Designing a Minibinder for Enterocloster 3-Hydroxybutyryl-CoA Dehydratase

An exposed beta sheet poses a chemical problem: a binder must cover nonpolar side chains while accommodating the charges beside them. This site on Enterocloster 3-hydroxybutyryl-CoA dehydratase was largely such a surface, with both acidic and basic residues. All structures and binding outcomes described here were computed rather than measured.

Target sequence: MAMMQFEQKTVDTLKIGDFSLFTKTVSETDIVLYAGISADFAPVHLNEQYAAQTRFGSRIAHPMLLGTMAGGAIYRLLSPSSICVKREFEVIAPVFAGETVTIRAEIASLDREHNRVVVEFECYNVKEELVLRGSSLEALDLVEGEQVKA

Starting binder, 68 residues: MAEKIKLLMSGGYGEEALQAARELSEEFTREELKRINRKVARKGVEYDLDFDKIPDEELEEIFEEVRR

Predicted complex (target, then binder):
């Protein structure tokens, strides 16, 4: 295969119900890196002594870090052809540092006229509990016109 | 089926992963697949998230449990 070619995804090559999975342990390192990137240094995420006094009892991952990680599953589904236009999600339960989560992303709708897809996603912990759910509106084929091969 | 779920849980991507997901969707309903995903993730913790180390027999037990 030529190294300059990427397989493109378009509305025509995807089907409603297509899905992908992404499993990752949310490490203390991930949380610290996200705090640095976001400038969200709230002590509930970073300071165990403080977090121990909260109703959570220990440090929790930023909810926004989990919403960002949905991009991993979405990338596996739509790569390399998409960019996020809008992402919405609801946090259902906390994720503690060191917990493993699995994200399932699934195509819920296709918009051929605007070359966009809606991807719904759910995140579960290893106790099989839903911890986050949401949707992402993704624009495909970022190069003008019909199918373009890189 | 065991090889397909291992590919997806291990973070496979591209055409091979998409095809594996579609083939699983031919064998299981959407709700069954969600149950499989969660149970395999749980089992994977026992193998340090190295899903390829899970014996196929254990994955086949999950498939049978979900179909009942």
């Amino acid at each position: 295969m030529a190294m300059m070619q990427f397989e493109q995804k378009t509305v025509d090559t995807l089907k409603i119900g297509d899905f992908s999975l992404f499993t990752k342990t949310v490490s203390e390192t991930d949380i610290v890196l996200y705090a640095g990137i976001s400038a969200d240094f709230a002590p509930v995420h970073l300071n165990e002594q403080y977090a121990a006094q909260t109703r959570f009892g220990s440090r929790i991952a930023h909810p926004m870090l989990l919403g960002t990680m949905a991009g991993g599953a979405i990338y596996r589904l739509l790569s390399p052809s998409s960019i996020c236009v809008k992402r919405e999600f609801e946090v259902i339960a906390p994720v503690f540092a060191g917990e493993t989560v699995t994200i399932r992303a699934e195509i819920a709708s296709l918009d051929r006229e605007h070359n966009r897809v809606v991807v719904e996603f759910e995140c579960y912990n290893v106790k099989e509990e839903l911890v986050l759910r949401g949707s992402s509106l993704e624009a495909l084929d970022l190069v003008e016109g019909e199918q373009v091969k890189a | 089926m065991a090889e397909k779920i291992k590919l997806l849980m291990s973070g496979g991507y591209g055409e091979e992963a998409l095809q594996a997901a579609r083939e699983l969707s031919e064998e299981f309903t959407r709700e069954e697949l969600k149950r499989i995903n969660r149970k395999v993730a749980r089992k994977g913790v026992e193998y340090d998230l190295d899903f390829d180390k899970i014996p196929d027999e254990e994955l086949e037990e999950i498939f049978e449990e979900v179909r009942r």

The starting binder was the first running best, and each design was made from the running best of the moment. Mutations always refer to the binder, and target residues are identified as such.

Design 1. L8->W/R22->L/V45->I sent predicted binding sharply downward. No reliable complex emerged. Previously, L8 had rested on target F19 and L21, V45 had grazed target V126, and R22 had bonded to target D18 and the T13 backbone. Leucine could supply neither polar bond, one possible cause among the three changes.

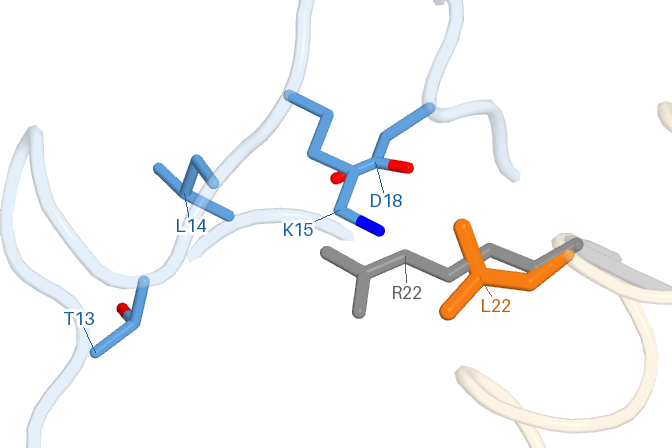
R22->L overlaid on the earlier pose near target T13, K15 and D18, with the old side chain gray, the new orange and target residues blue. Dashes in these pictures mark polar contacts in a single prediction; the text counts only contacts that most of the models share.

Design 2. Carrying R22->E/N37->Y, the binder was predicted to bind far more weakly than the running best. Its placement became uncertain. Glutamate may have repelled target D18, the arginine's former partner, while tyrosine may have been too large where N37 had met target L21.

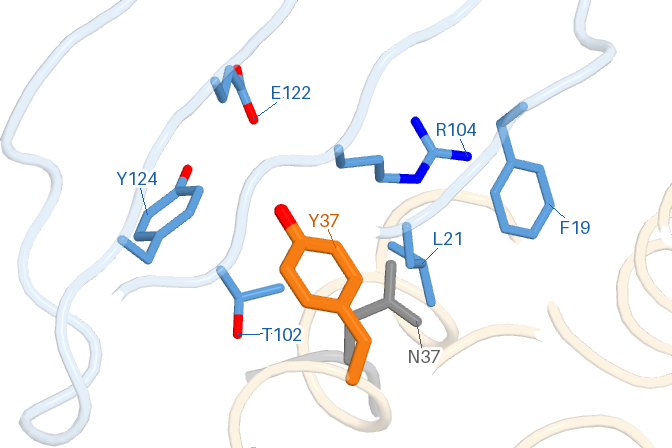
N37->Y among target F19, L21, R104 and Y124.

Design 3. With L8->W/E15->H, binding was expected to be much poorer. Although the acidic E15 near target E7 was removed, no dependable binding arrangement remained. Both designs containing W8 had fared badly, suggesting crowding at target F19 and L21, but tryptophan was never tested alone.

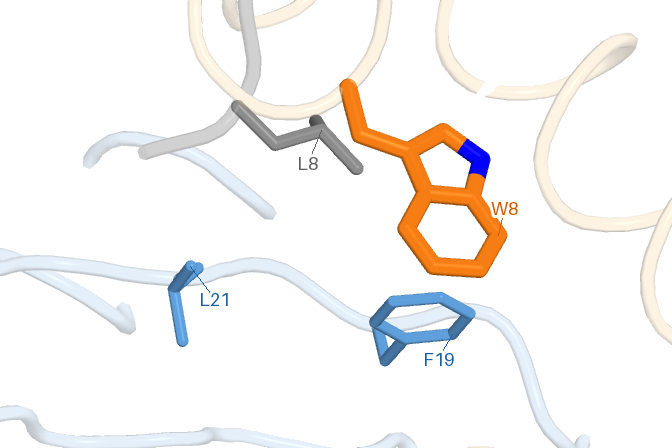
L8->W beside target F19 and L21.

Design 4. Per the model, A21->S/N37->D probably enhanced recognition of the target. Serine kept alanine's contact with target F19. Aspartate, similar in size to asparagine, stayed against target L21 and added a salt bridge to target R104, a plausible source of the gain. This became the running best.

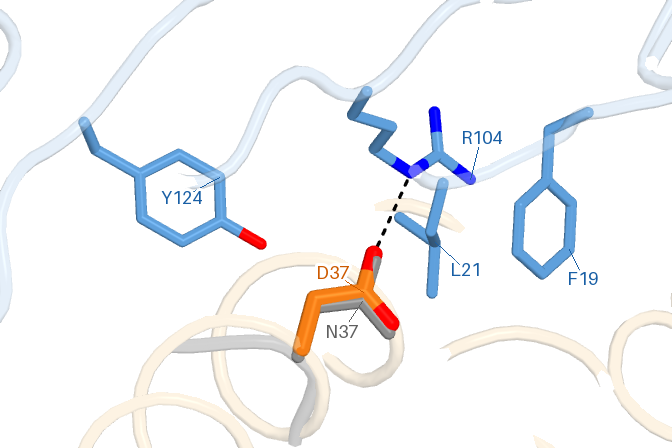
N37->D with target F19, L21, R104 and Y124.

Design 5. For G14->L/S25->Q, the prediction was a large loss of affinity. Both positions had made only glancing contacts. Now Q25 met target F19 and hydrogen-bonded to the target G17 backbone, while L14 leaned on target R76. However, that arginine lost its hydrogen bond to the binder's G11 backbone and its packing with binder Y13, suggesting that leucine had disturbed the loop.

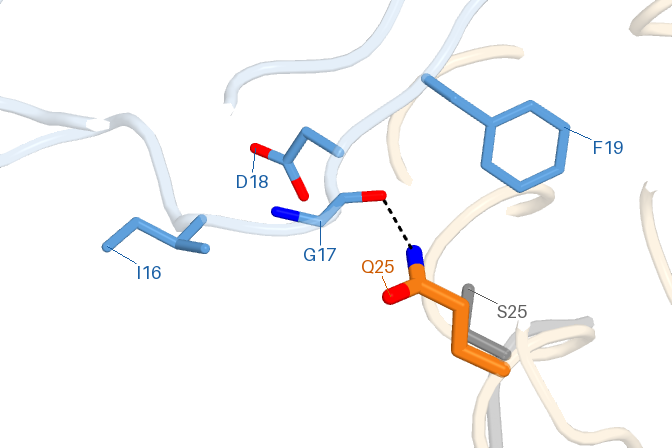
S25->Q near target G17, D18 and F19.

Design 6. L8->M/L18->A moved predicted binding downward. Methionine retained the contacts with target F19 and L21, but alanine scarcely reached target D18, where leucine had covered both it and target L14. Binder V45 also left target V126. Reduced packing was a likely explanation.

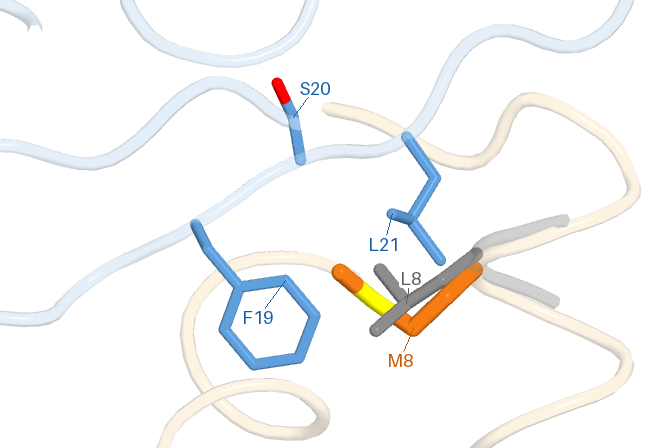
L8->M beside target F19, S20 and L21.

Design 7. Carrying L33->F/K39->R, the binder formed a far weaker modelled interaction than the running best. Phenylalanine touched target L21 as well as F19, and binder L49 reached target K24. Yet arginine did not keep lysine's salt bridge to target E128, and V45 lost target V126. These losses may have outweighed the added packing.

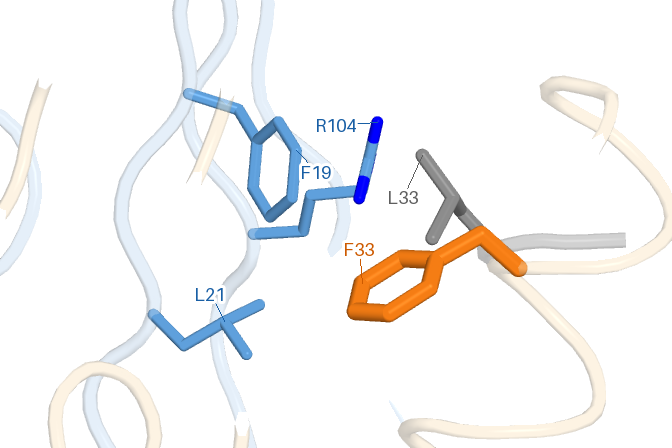
L33->F with target F19, L21 and R104.

Design 8. Once L8->M/R22->W/K39->N was introduced, binding was expected to be much poorer. The model could not place the binder with confidence. M8 had earlier preserved leucine's contacts, so suspicion fell mainly on removing the salt bridges from R22 to target D18 and from K39 to target E128.

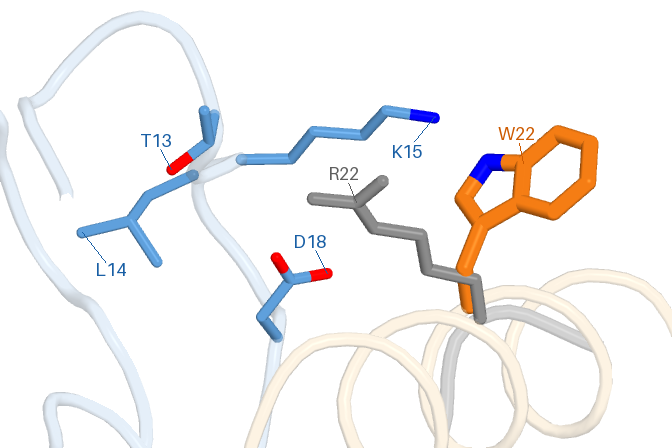
R22->W near target T13, L14, K15 and D18.

Design 9. According to the model, K4->A/S25->N probably improved recognition. Position 4 had no lasting target contact before or after. Where serine had only brushed the surface, asparagine lay against target F19 and hydrogen-bonded to the target G17 backbone. Q25 had done likewise in design 5, where the loop mutation may have masked a benefit. Both mutations joined the running best.

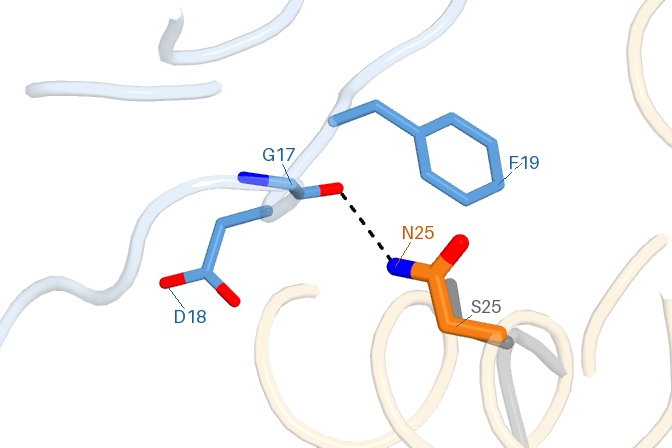
S25->N near target G17, D18 and F19.

Design 10. The predicted outcome of E32->Q/L33->A was a large loss of affinity. No convincing complex was found. L33 had helped cover target F19, and alanine may have left a gap there. E32 had no persistent target contact, although its replacement could also have contributed.

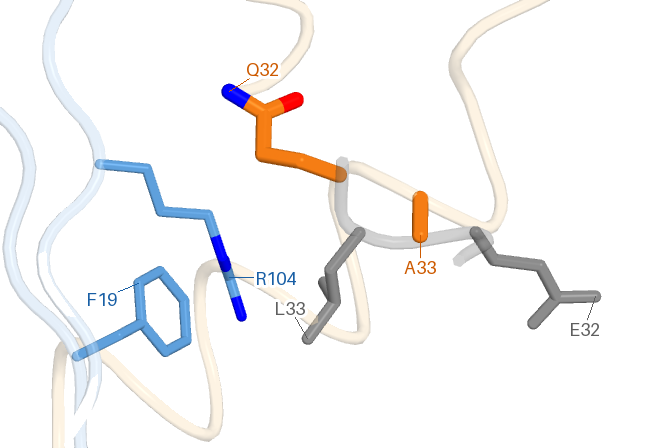
E32->Q/L33->A overlaid on the earlier pose, with target F19 and R104.

Design 11. R30->K/R42->W drove computed binding steeply downward. R30 had bridged target E106 and E120, whereas lysine paired only with the former. Tryptophan rested on target V126 but gave up R42's hydrogen bond to that backbone and its salt bridge to target E128. Binder K34 also lost its packing against target R104. A depleted polar network was probably responsible.

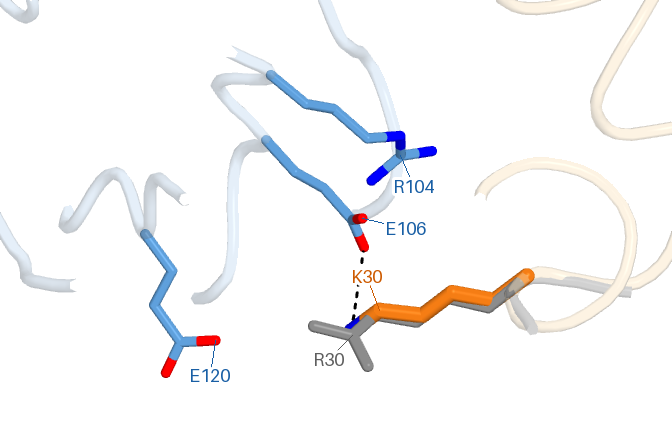
R30->K with target R104, E106 and E120.

Design 12. Bearing L49->V/F51->M, the binder had a weaker predicted interaction than the running best. The shorter valine kept target T100 but lost target T23, which methionine still touched in place of phenylalanine. Binder R30 also came near the like-charged target R104. Thinner loop packing may have explained the decline.

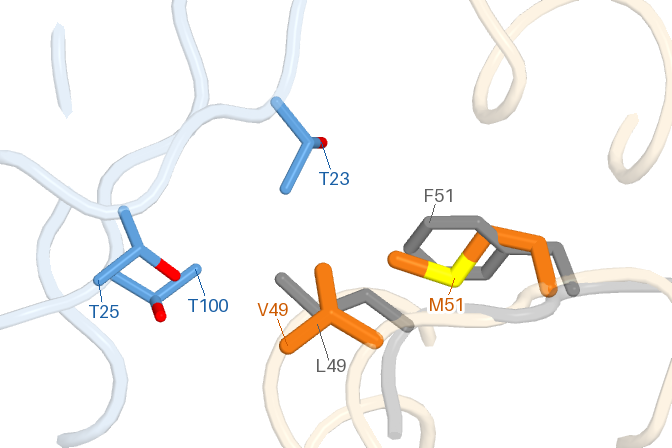
L49->V/F51->M beside target T23, T25 and T100.

Design 13. With R30->K/F51->N, much poorer binding was expected. Lysine again held target E106 without E120, and asparagine lost phenylalanine's contact with target T23. Arginine's broad guanidinium group seemed better suited to spanning two carboxylates, though either mutation could have been costly.

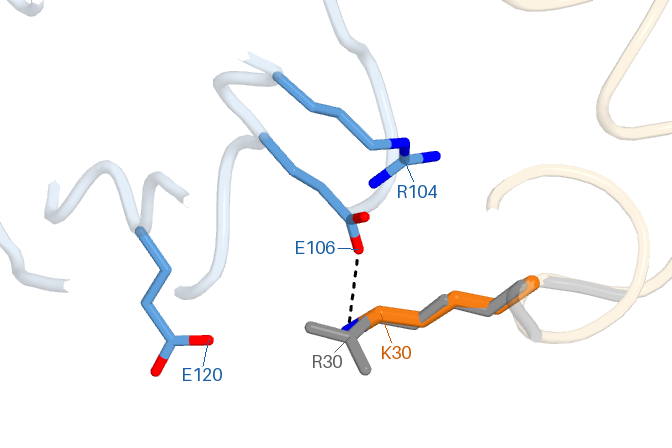
R30->K near target R104, E106 and E120.

Design 14. In the model, Y13->I/E32->Q/L59->V probably impaired recognition severely. The binder had no well-defined position on the target. Of the original residues, only Y13 had made a steady target contact, with R76, so the contacts offered little explanation for so large an effect.

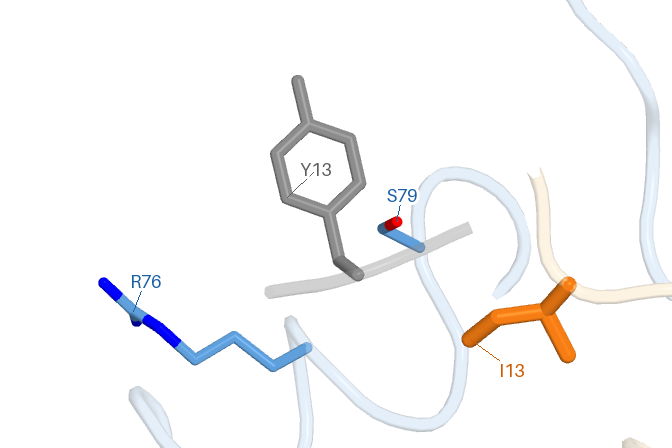
Y13->I overlaid on the earlier pose, with target R76 and S79.

Design 15. For Y13->I/R35->E/L59->V, the prediction was a gain of affinity, and all three were carried forward. Isoleucine nestled against target Y75, R76 and S79, where tyrosine had met only the arginine, suggesting a closer fit. Positions 35 and 59 made no steady contact before or after. Design 14 differed only in having E32->Q instead of R35->E, so that exchange mattered, for reasons the contacts did not reveal.

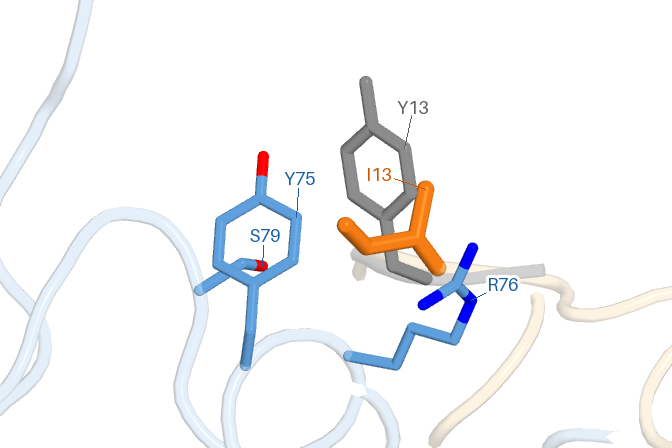
Y13->I with target Y75, R76 and S79.

Design 16. R38->P/A41->P/L49->I shifted predicted binding far downward. No trustworthy pose remained. R38 had lain against target Y124 and E128, A41 had grazed target T102, and L49 had touched target T100. Proline lacks a backbone amide hydrogen, so two of them probably disrupted the binder's third helix.

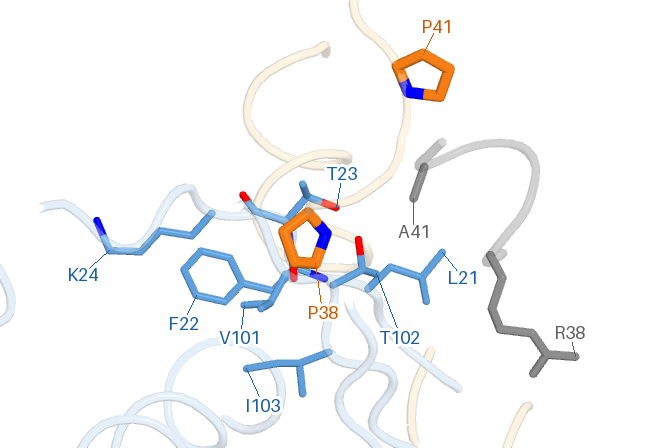
R38->P/A41->P overlaid on the earlier pose near target L21, T23 and T102.

Design 17. Carrying G14->R/R22->Y, the binder was predicted to bind far more weakly than the running best. Its position was unresolved. G14 had skimmed target R76 and S79, where arginine may have brought crowding and repulsion, and tyrosine could not replace R22's salt bridge to target D18.

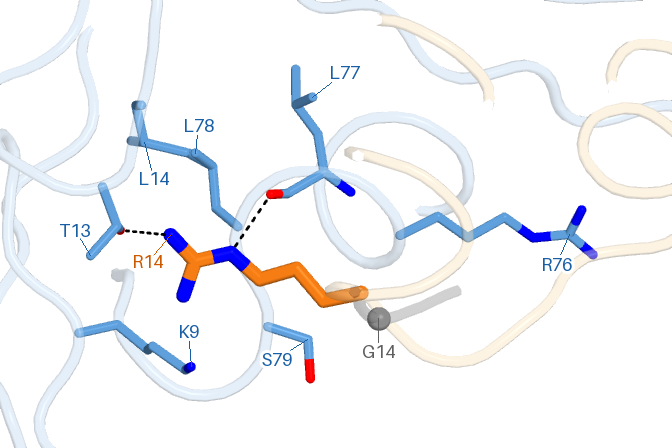
G14->R among target K9, T13, R76 and S79.

The overall best was design 15, which carried K4->A/Y13->I/A21->S/S25->N/R35->E/N37->D/L59->V. It was predicted to bind far better than the starting binder, with a confidently modelled interface.

Final sequence: MAEAIKLLMSGGIGEEALQASRELNEEFTREELKEIDRKVARKGVEYDLDFDKIPDEEVEEIFEEVRR

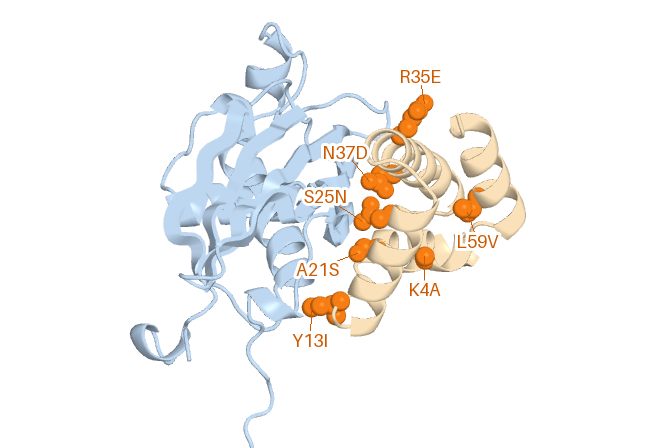
The final complex, with the target pale blue, the binder pale orange and side chains that differ from the start as orange spheres.

The predictions favored a nonpolar center of moderate bulk, with binder L8, M9, L24 and L33 covering the patch formed by target F19 and L21. Around it, they favored substantial hydrophobic side chains: I13 against target Y75 and R76, L18 against target L14, and L49 and F51 against target T100 and T23. Small or compact polar residues suited binder positions 21 and 25, with N25 bonding to the target G17 backbone.

The favored rim matched charge to charge. Binder R22 paired with target D18, R30 with target E106 and E120, K34 with target E122, D37 with target R104, and K39 and R42 with target E128.

Because mutations always came in groups, individual preferences remained inferences. Within that limit, the predictions argued against replacing the binder's rim charges, even by swapping lysine and arginine. They also disfavored aromatic bulk at binder positions 8 and 33, large residues in place of G14, smaller side chains at 18, 33, 49 and 51, glutamine at 32, and proline in the third helix.